Student: What surface does this nanobody cover?

Tutor: A patch of strands, loops and helix on a bacterial HicB-like antitoxin domain protein. The structures and binding effects are plausible, but all are computed rather than measured.

Student: The target sequence is: MTKSYTYRTIIEPDGKFFHGYVPALSGCHTFGKTIAETKRHLKDAIEVYIESLIQEKKIIPSDASFESFETVSFPYPHKVYA

The starting binder is: QVQLQESGGGLVQSGGSLRLSCAASRNISDLDFMGWYRQAPGNQRELVASITRVGYKFYVDSVKGRFTISRDIAENTVYLQMNSLNPEDTAVYYCKGISQRGGRADYYWGKGTQVTVSS

Predicted structure:
Amino acid sequence: MTKSYTYRTIIEPDGKFFHGYVPALSGCHTFGKTIAETKRHLKDAIEVYIESLIQEKKIIPSDASFESFETVSFPYPHKVYA
Amino acid sequence: QVQLQESGGGLVQSGGSLRLSCAASRNISDLDFMGWYRQAPGNQRELVASITRVGYKFYVDSVKGRFTISRDIAENTVYLQMNSLNPEDTAVYYCKGISQRGGRADYYWGKGTQVTVSS
């Protein structure tokens, strides 16, 4: 009936705007004035992208990527306090 | 590895039109994103309009209804048709391309073309 597609999105500053894109959907990019607006525009861009793939009878990519964040620390020159 | 060259800039009267071209050294169908940016003196380079590989277009509010982005894959060129120009549109216009492979993005910039709009 209805099939849902879930994709990671990346939003980064670009001057006065934010640039949004979808790693699993090559060429799926948009912009917004705020992060919230960029998220809305990304949803629209994804929908257009998938509609194009359906009309062309192409495979719709899935996003099976796992994402994690790692923190590493480096000492600054500093004294050890007793 | 992609070279972008802008052309079509110049001096134009307020209310006039110009058509900018951005020729790519490689097939533009390999670029996932093409965009026009502009930089007025003392400002950061700002987005104007963009087009993706699938034809999704974006325009900033200040140019909506006046500017049209398009591409010609056979000519390997992206265009910016600029109508109803006003002095606020005066800037150096730059073409940007993005190639997205394996989750990495490579960015390419042209050298820019000057657009000057006189009152």
């Amino acid at each position: 009936m209805t099939k849902s597609y879930t994709y990671r999105t990346i939003i980064e500053p670009d001057g006065k705007f934010f640039h949004g894109y979808v790693p699993a959907l090559s060429g799926c990019h948009t912009f917004g004035k705020t992060i919230a607006e960029t998220k809305r525009h990304l949803k629209d861009a994804i929908e257009v992208y998938i509609e194009s793939l359906i009309q062309e009878k192409k495979i719709i990519p899935s996003d099976a990527s796992f994402e994690s964040f790692e923190t590493v620390s480096f000492p600054y020159p500093h004294k050890v306090y007793a | 590895q992609v070279q972008l060259q802008e052309s079509g800039g110049g001096l134009v009267q307020s209310g006039g039109s110009l058509r900018l071209s951005c020729a790519a050294s490689r097939n533009i169908s390999d670029l996932d994103f093409m965009g026009w940016y502009r930089q007025a003196p003392g400002n950061q380079r700002e987005l104007v309009a963009s087009i993706t590989r699938v034809g999704y277009k974006f325009y900033v509010d200040s140019v909506k209804g006046r500017f049209t982005i398009s591409r010609d894959i056979a000519e390997n060129t992206v265009y910016l048709q600029m109508n109803s120009l006003n002095p606020e549109d005066t800037a150096v216009y730059y073409c940007k391309g993005i190639s997205q492979r394996g989750g990495r993005a490579d960015y390419y910039w042209g050298k820019g073309t000057q657009v000057t709009v006189s009152s």

Numbering sequentially, without an antibody scheme, what do binder replacements T52V in CDR2 and Y107N in CDR3 do?

Tutor: Predicted affinity hardly moves, so the start remains the baseline, our best design so far. Neither is placed reliably enough to compare contacts.

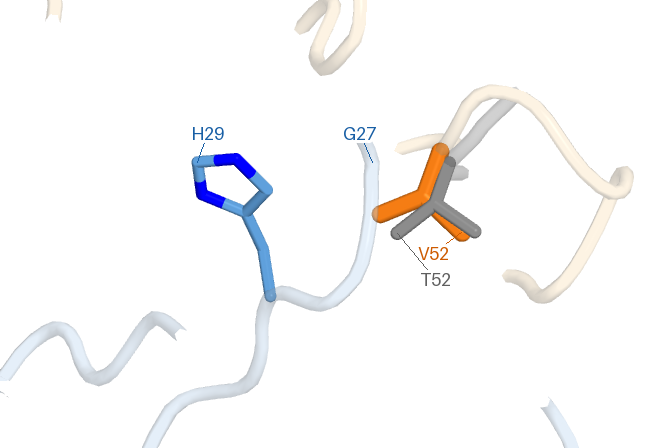
T52V near target G27 and H29, with the old side chain gray, the new orange and target residues blue. Here and below, any dashes link polar atoms that lie close in one sampled model; the description keeps to bonds found in a majority of the models.

Student: And F33H in CDR1 with Q100V in CDR3?

Tutor: This mutant is less likely to bind, by the model. Both placements are uncertain, so contacts offer no explanation.

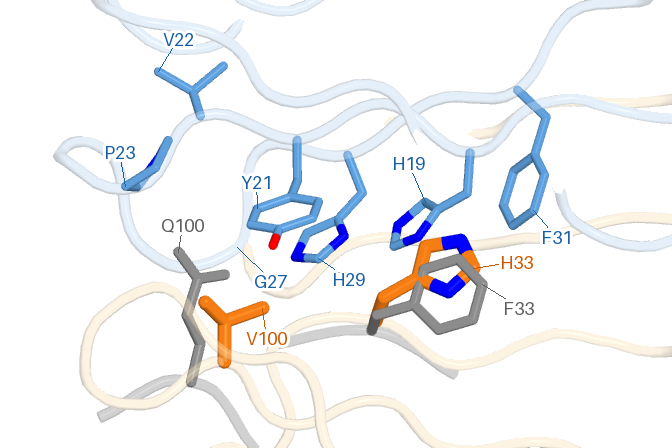
Q100V and F33H with target H19, H29 and F31.

Student: What about R53K, Y56L and F58N, all in CDR2?

Tutor: They are expected to hurt. The charge stays and two aromatic rings go, but without a dependable complex the cause is unclear.

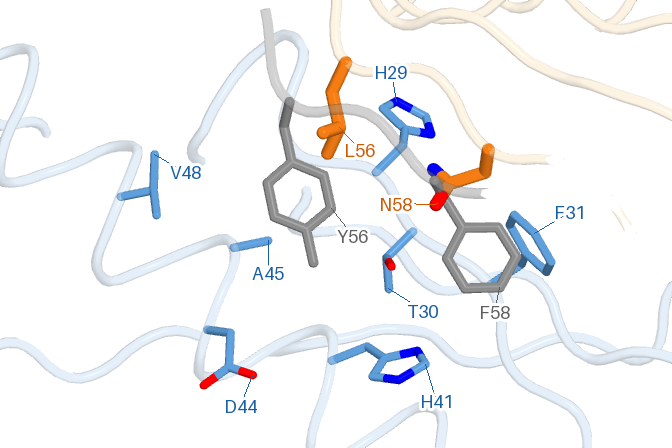
Y56L and F58N with target T30, F31 and H41.

Student: And V54L alone, in CDR2?

Tutor: Predicted affinity increases, making this the baseline. The binder now has a credible placement, with L54 against the target's helical Y49. Leucine's extra reach probably suits that aromatic surface.

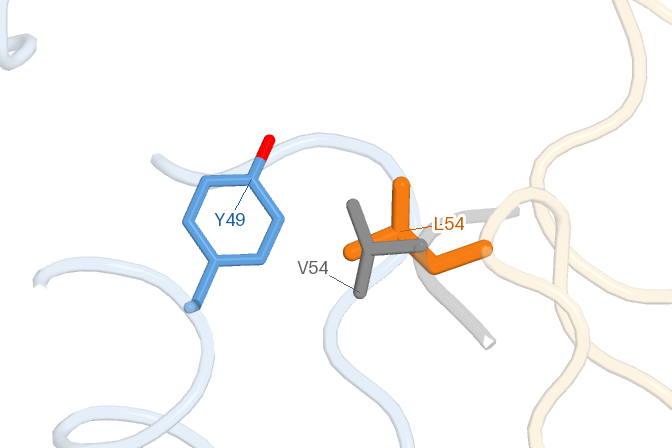
V54L beside target Y49.

Student: How does D32E in CDR1 fare?

Tutor: It is predicted to bind more weakly. Binder D32 nestles against a target loop, hydrogen bonding to S26 and the G27 backbone. With glutamate, placement becomes uncertain. The charge is unchanged, so the added length may be the problem.

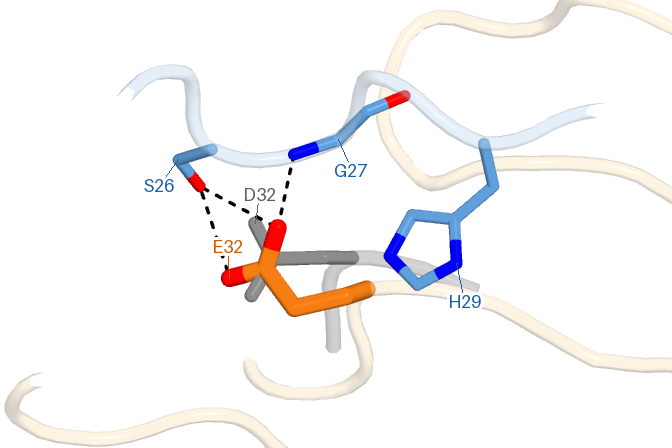
D32E with target S26, G27 and H29.

Student: What of D32N, Y56M and Q100N together?

Tutor: Predicted affinity decreases, and no reliable complex emerges. Binder Y56 has no stable partner in the baseline, but Q100 hydrogen bonds to target H29 and the V22 and G27 backbone. Shortening it, or neutralizing D32, could disturb that polar network.

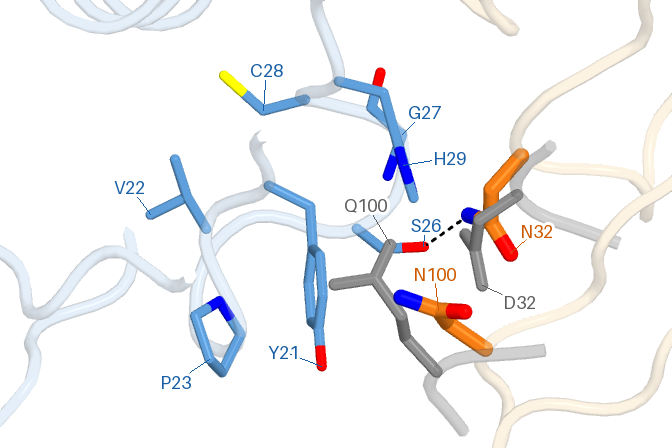
Q100N and D32N with target V22, S26, G27 and H29.

Student: And F33N, T52S and F58Y?

Tutor: This mutant is predicted to bind more tightly and becomes the baseline. Binder position 33 keeps target H29 but gives up H19 and F31, while 52 still grazes G27 and H29. Position 58 extends from target F31 to G32 and H41.

Elsewhere, binder L47, S50 and Y56 gain contact with target F17, F31 and T30 respectively, while D32 stops resting against S26. The interface seems to resettle, though no single replacement can take credit.

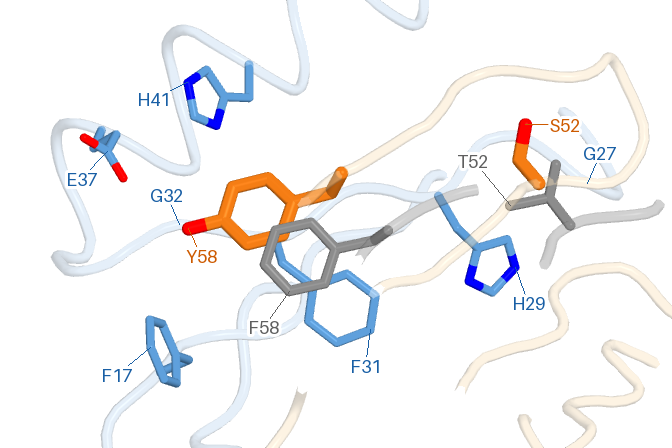
F58Y and T52S with target H29, F31, G32 and H41.

Student: From there, what about N33H, Y56N and Y58F?

Tutor: By the model, binding is less likely. In the baseline, N33 meets target H29, Y56 lies against target T30, D44, A45 and V48, and Y58 covers the F31 patch. The mutant has no trustworthy placement, and any of these replacements could be responsible.

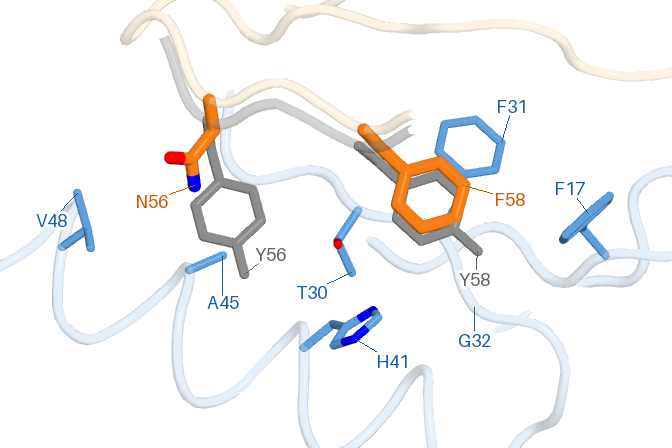
Y58F and Y56N with target T30, F31, H41 and A45.

Student: What do D30S in CDR1 and A105P in CDR3 do?

Tutor: Predicted affinity increases greatly, and both carry forward. Position 30 has no lasting contact either way, whereas P105 rests on target Y21, which alanine only brushes. Proline may supply a ring to stack and stiffen the loop, though its effect is not isolated.

Binder D32 and Q100 also settle against target S26, and Y56 hydrogen bonds to the target's H41 backbone. Bonds from binder D32, R53 and Q100 to the target backbone at S26 or G27 are lost.

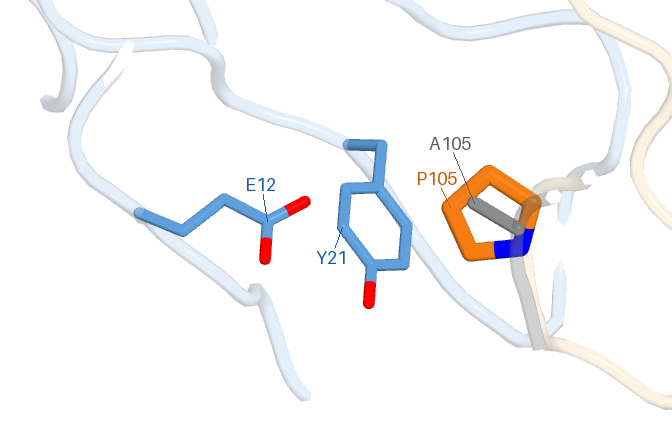
A105P with target E12 and Y21.

Student: And G103M, in CDR3?

Tutor: It is expected to hurt. Glycine skims target Y21 and P23, while methionine skims only Y21, apparently adding bulk without useful packing.

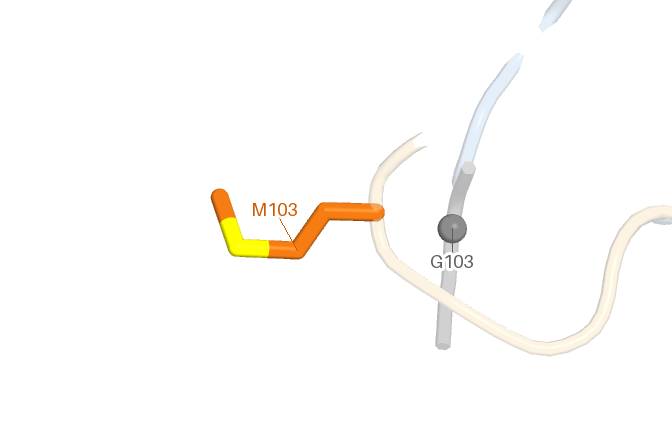
G103M, with the old binder laid onto the new pose and no target residue near enough to draw.

Student: How about Q100S with G103Y?

Tutor: That mutant is predicted to bind far more weakly. Binder Q100 hydrogen bonds to target H29 and the V22 and P23 backbone; serine seems too short, merely grazing H29. Y103 finds no stable partner, and binder R53 loses its bond to target Y49. New D32 contacts with target G27 and H29 apparently cannot compensate.

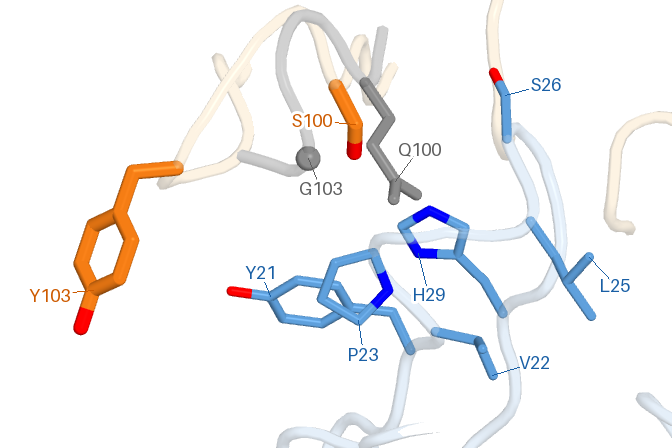
Q100S and G103Y with target V22, P23, S26 and H29.

Student: And Y56N with Y107G?

Tutor: Predicted affinity decreases. Binder N56 only brushes target A45 and V48, losing tyrosine's broad contact and backbone bond, while G107 loses the hydrogen bond to target E12. Either loss may matter, even though binder D32 and R53 regain bonds to the target loop.

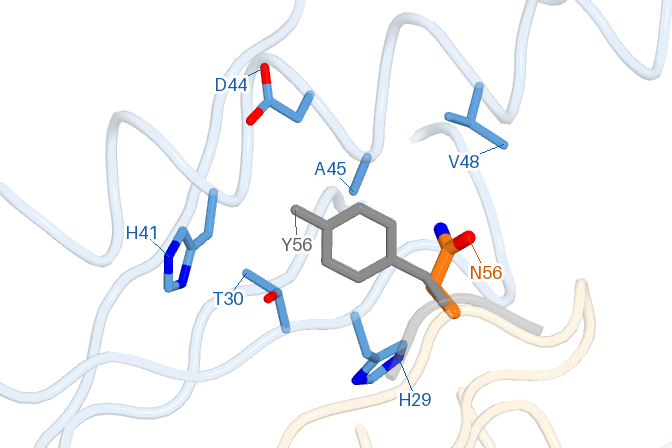
Y56N with target H41, D44, A45 and V48.

Student: What happens with N33F, G103Q and Y107S?

Tutor: Binding becomes much less likely, by the model, and placement is uncertain. The replacements alter the contact with target H29, remove a flexible glycine and take away the tyrosine that reaches target E12. Their effects cannot be separated.

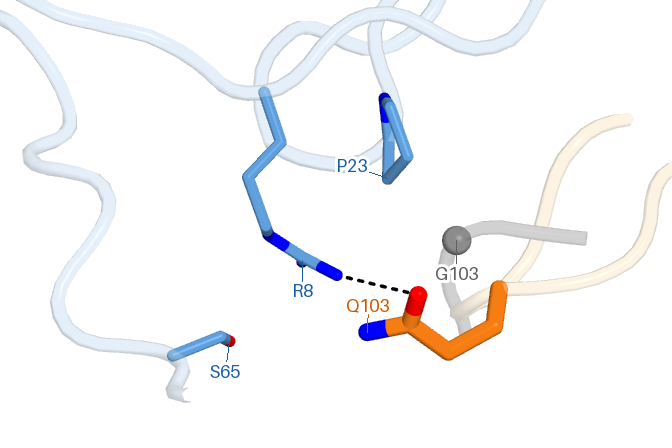
G103Q with target R8, P23 and S65.

Student: And D32G, S52Y and L54F?

Tutor: These are expected to hurt badly, leaving no credible complex. Glycine lacks aspartate's side chain for bonding to target S26, and the larger rings might crowd target H29 and Y49.

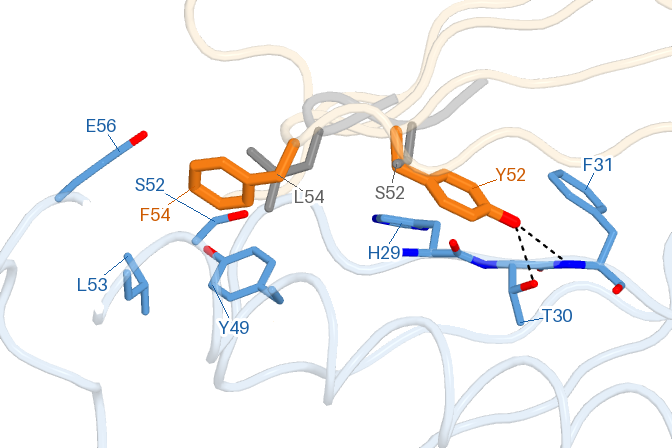
S52Y and L54F with target H29, F31 and Y49.

Student: What about Y56D with CDR3's R104K and P105D?

Tutor: Predicted affinity falls sharply, and the binder has no clear placement. R104 has no regular contact to lose, but Y56 and P105 rest against the target's helix and Y21. Burying charges there may be costly, especially near target D44.

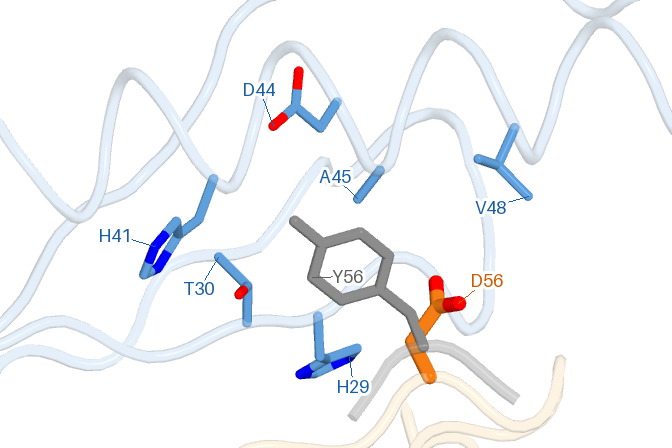
Y56D with target T30, D44, A45 and V48.

Student: And S52V, Y56N and Y58L?

Tutor: Far weaker binding is predicted, again without a dependable structure. Removing both rings plausibly strips packing from the target's strand and helix, while valine adds branching near target H29.

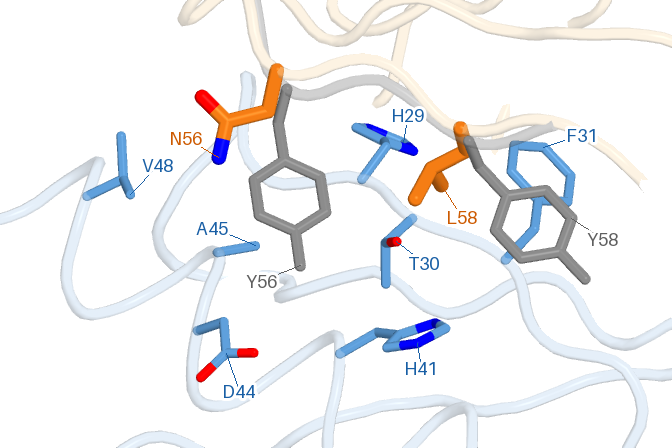
Y58L and Y56N, laid onto the earlier design's pose, with target T30, F31 and H41.

Student: How does G103R do alone?

Tutor: It is less likely to bind, by the model. Where glycine makes only glancing contact, R103 forms a salt bridge with target E67 and a backbone hydrogen bond to Y21, but approaches the target's positive R8. Repulsion may contribute, though methionine's result suggests that glycine's smallness or flexibility matters too.

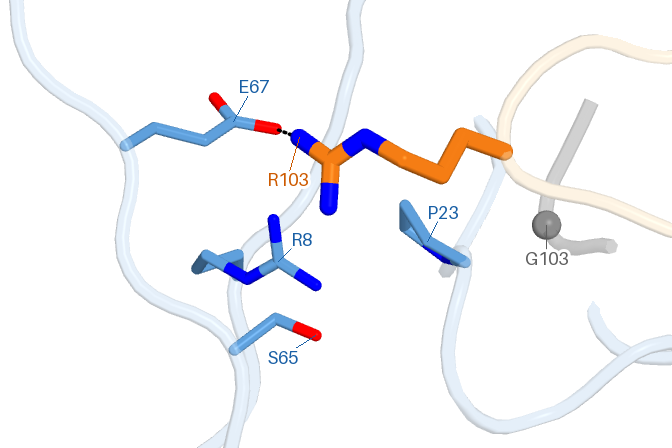
G103R with target R8, P23 and E67.

Student: And Y56T, K57I and Y58F in CDR2?

Tutor: This mutant is predicted to bind more tightly and becomes the baseline. Binder F58 keeps target F31, G32 and H41 and adds F17. T56 trades tyrosine's broad contact for light touches on target H29, T30 and A45, and position 57 has no settled partner either way. Contacts do not fully explain the gain, but Y56 is evidently dispensable in this combination.

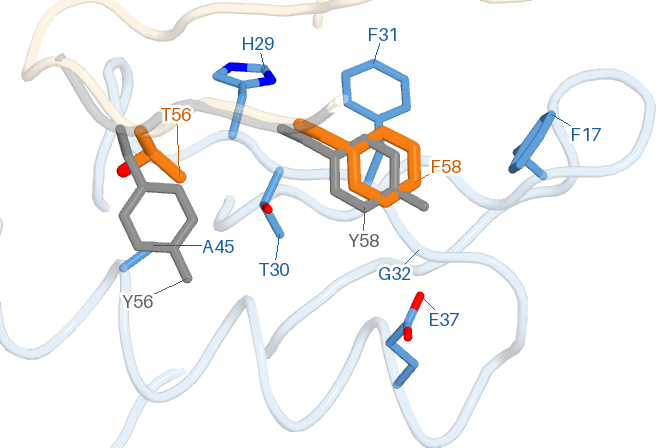
Y58F and Y56T with target F17, T30, F31 and A45.

Student: Which design is best overall?

Tutor: That one, which is confidently placed and predicted to bind far more tightly than the start. It carries D30S, F33N, T52S, V54L, Y56T, K57I and A105P, with position 58 back to phenylalanine.

Its sequence is: QVQLQESGGGLVQSGGSLRLSCAASRNISSLDNMGWYRQAPGNQRELVASISRLGTIFYVDSVKGRFTISRDIAENTVYLQMNSLNPEDTAVYYCKGISQRGGRPDYYWGKGTQVTVSS

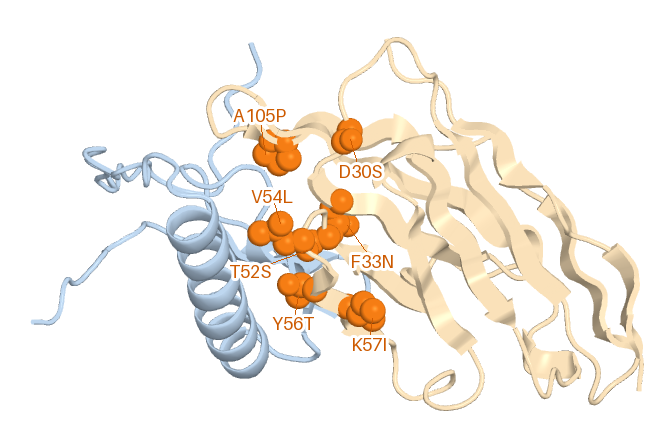
The final complex, with target pale blue, binder pale orange and side chains differing from the start as orange spheres.

Student: So what does this target want from a binder?

Tutor: The predictions favor nonpolar side chains against its aromatic residues: binder L54 on Y49, P105 on Y21, and a ring at 58, with framework L47, on F17 and F31. Around the target's S26 loop and H29, they favor polar groups of suitable reach: short D32 and N33, longer Q100 and R53. Binder Y107 and Y37 add hydrogen bonds to target E12 and D14, and binder D61 pairs with target K33.

They disfavor lengthening binder D32 or putting bulk at G103. Less certainly, because the replacements come in groups, they also disfavor shortening Q100, removing Y107's ring, enlarging 52 and 54 together, and placing acids at 56 and 105.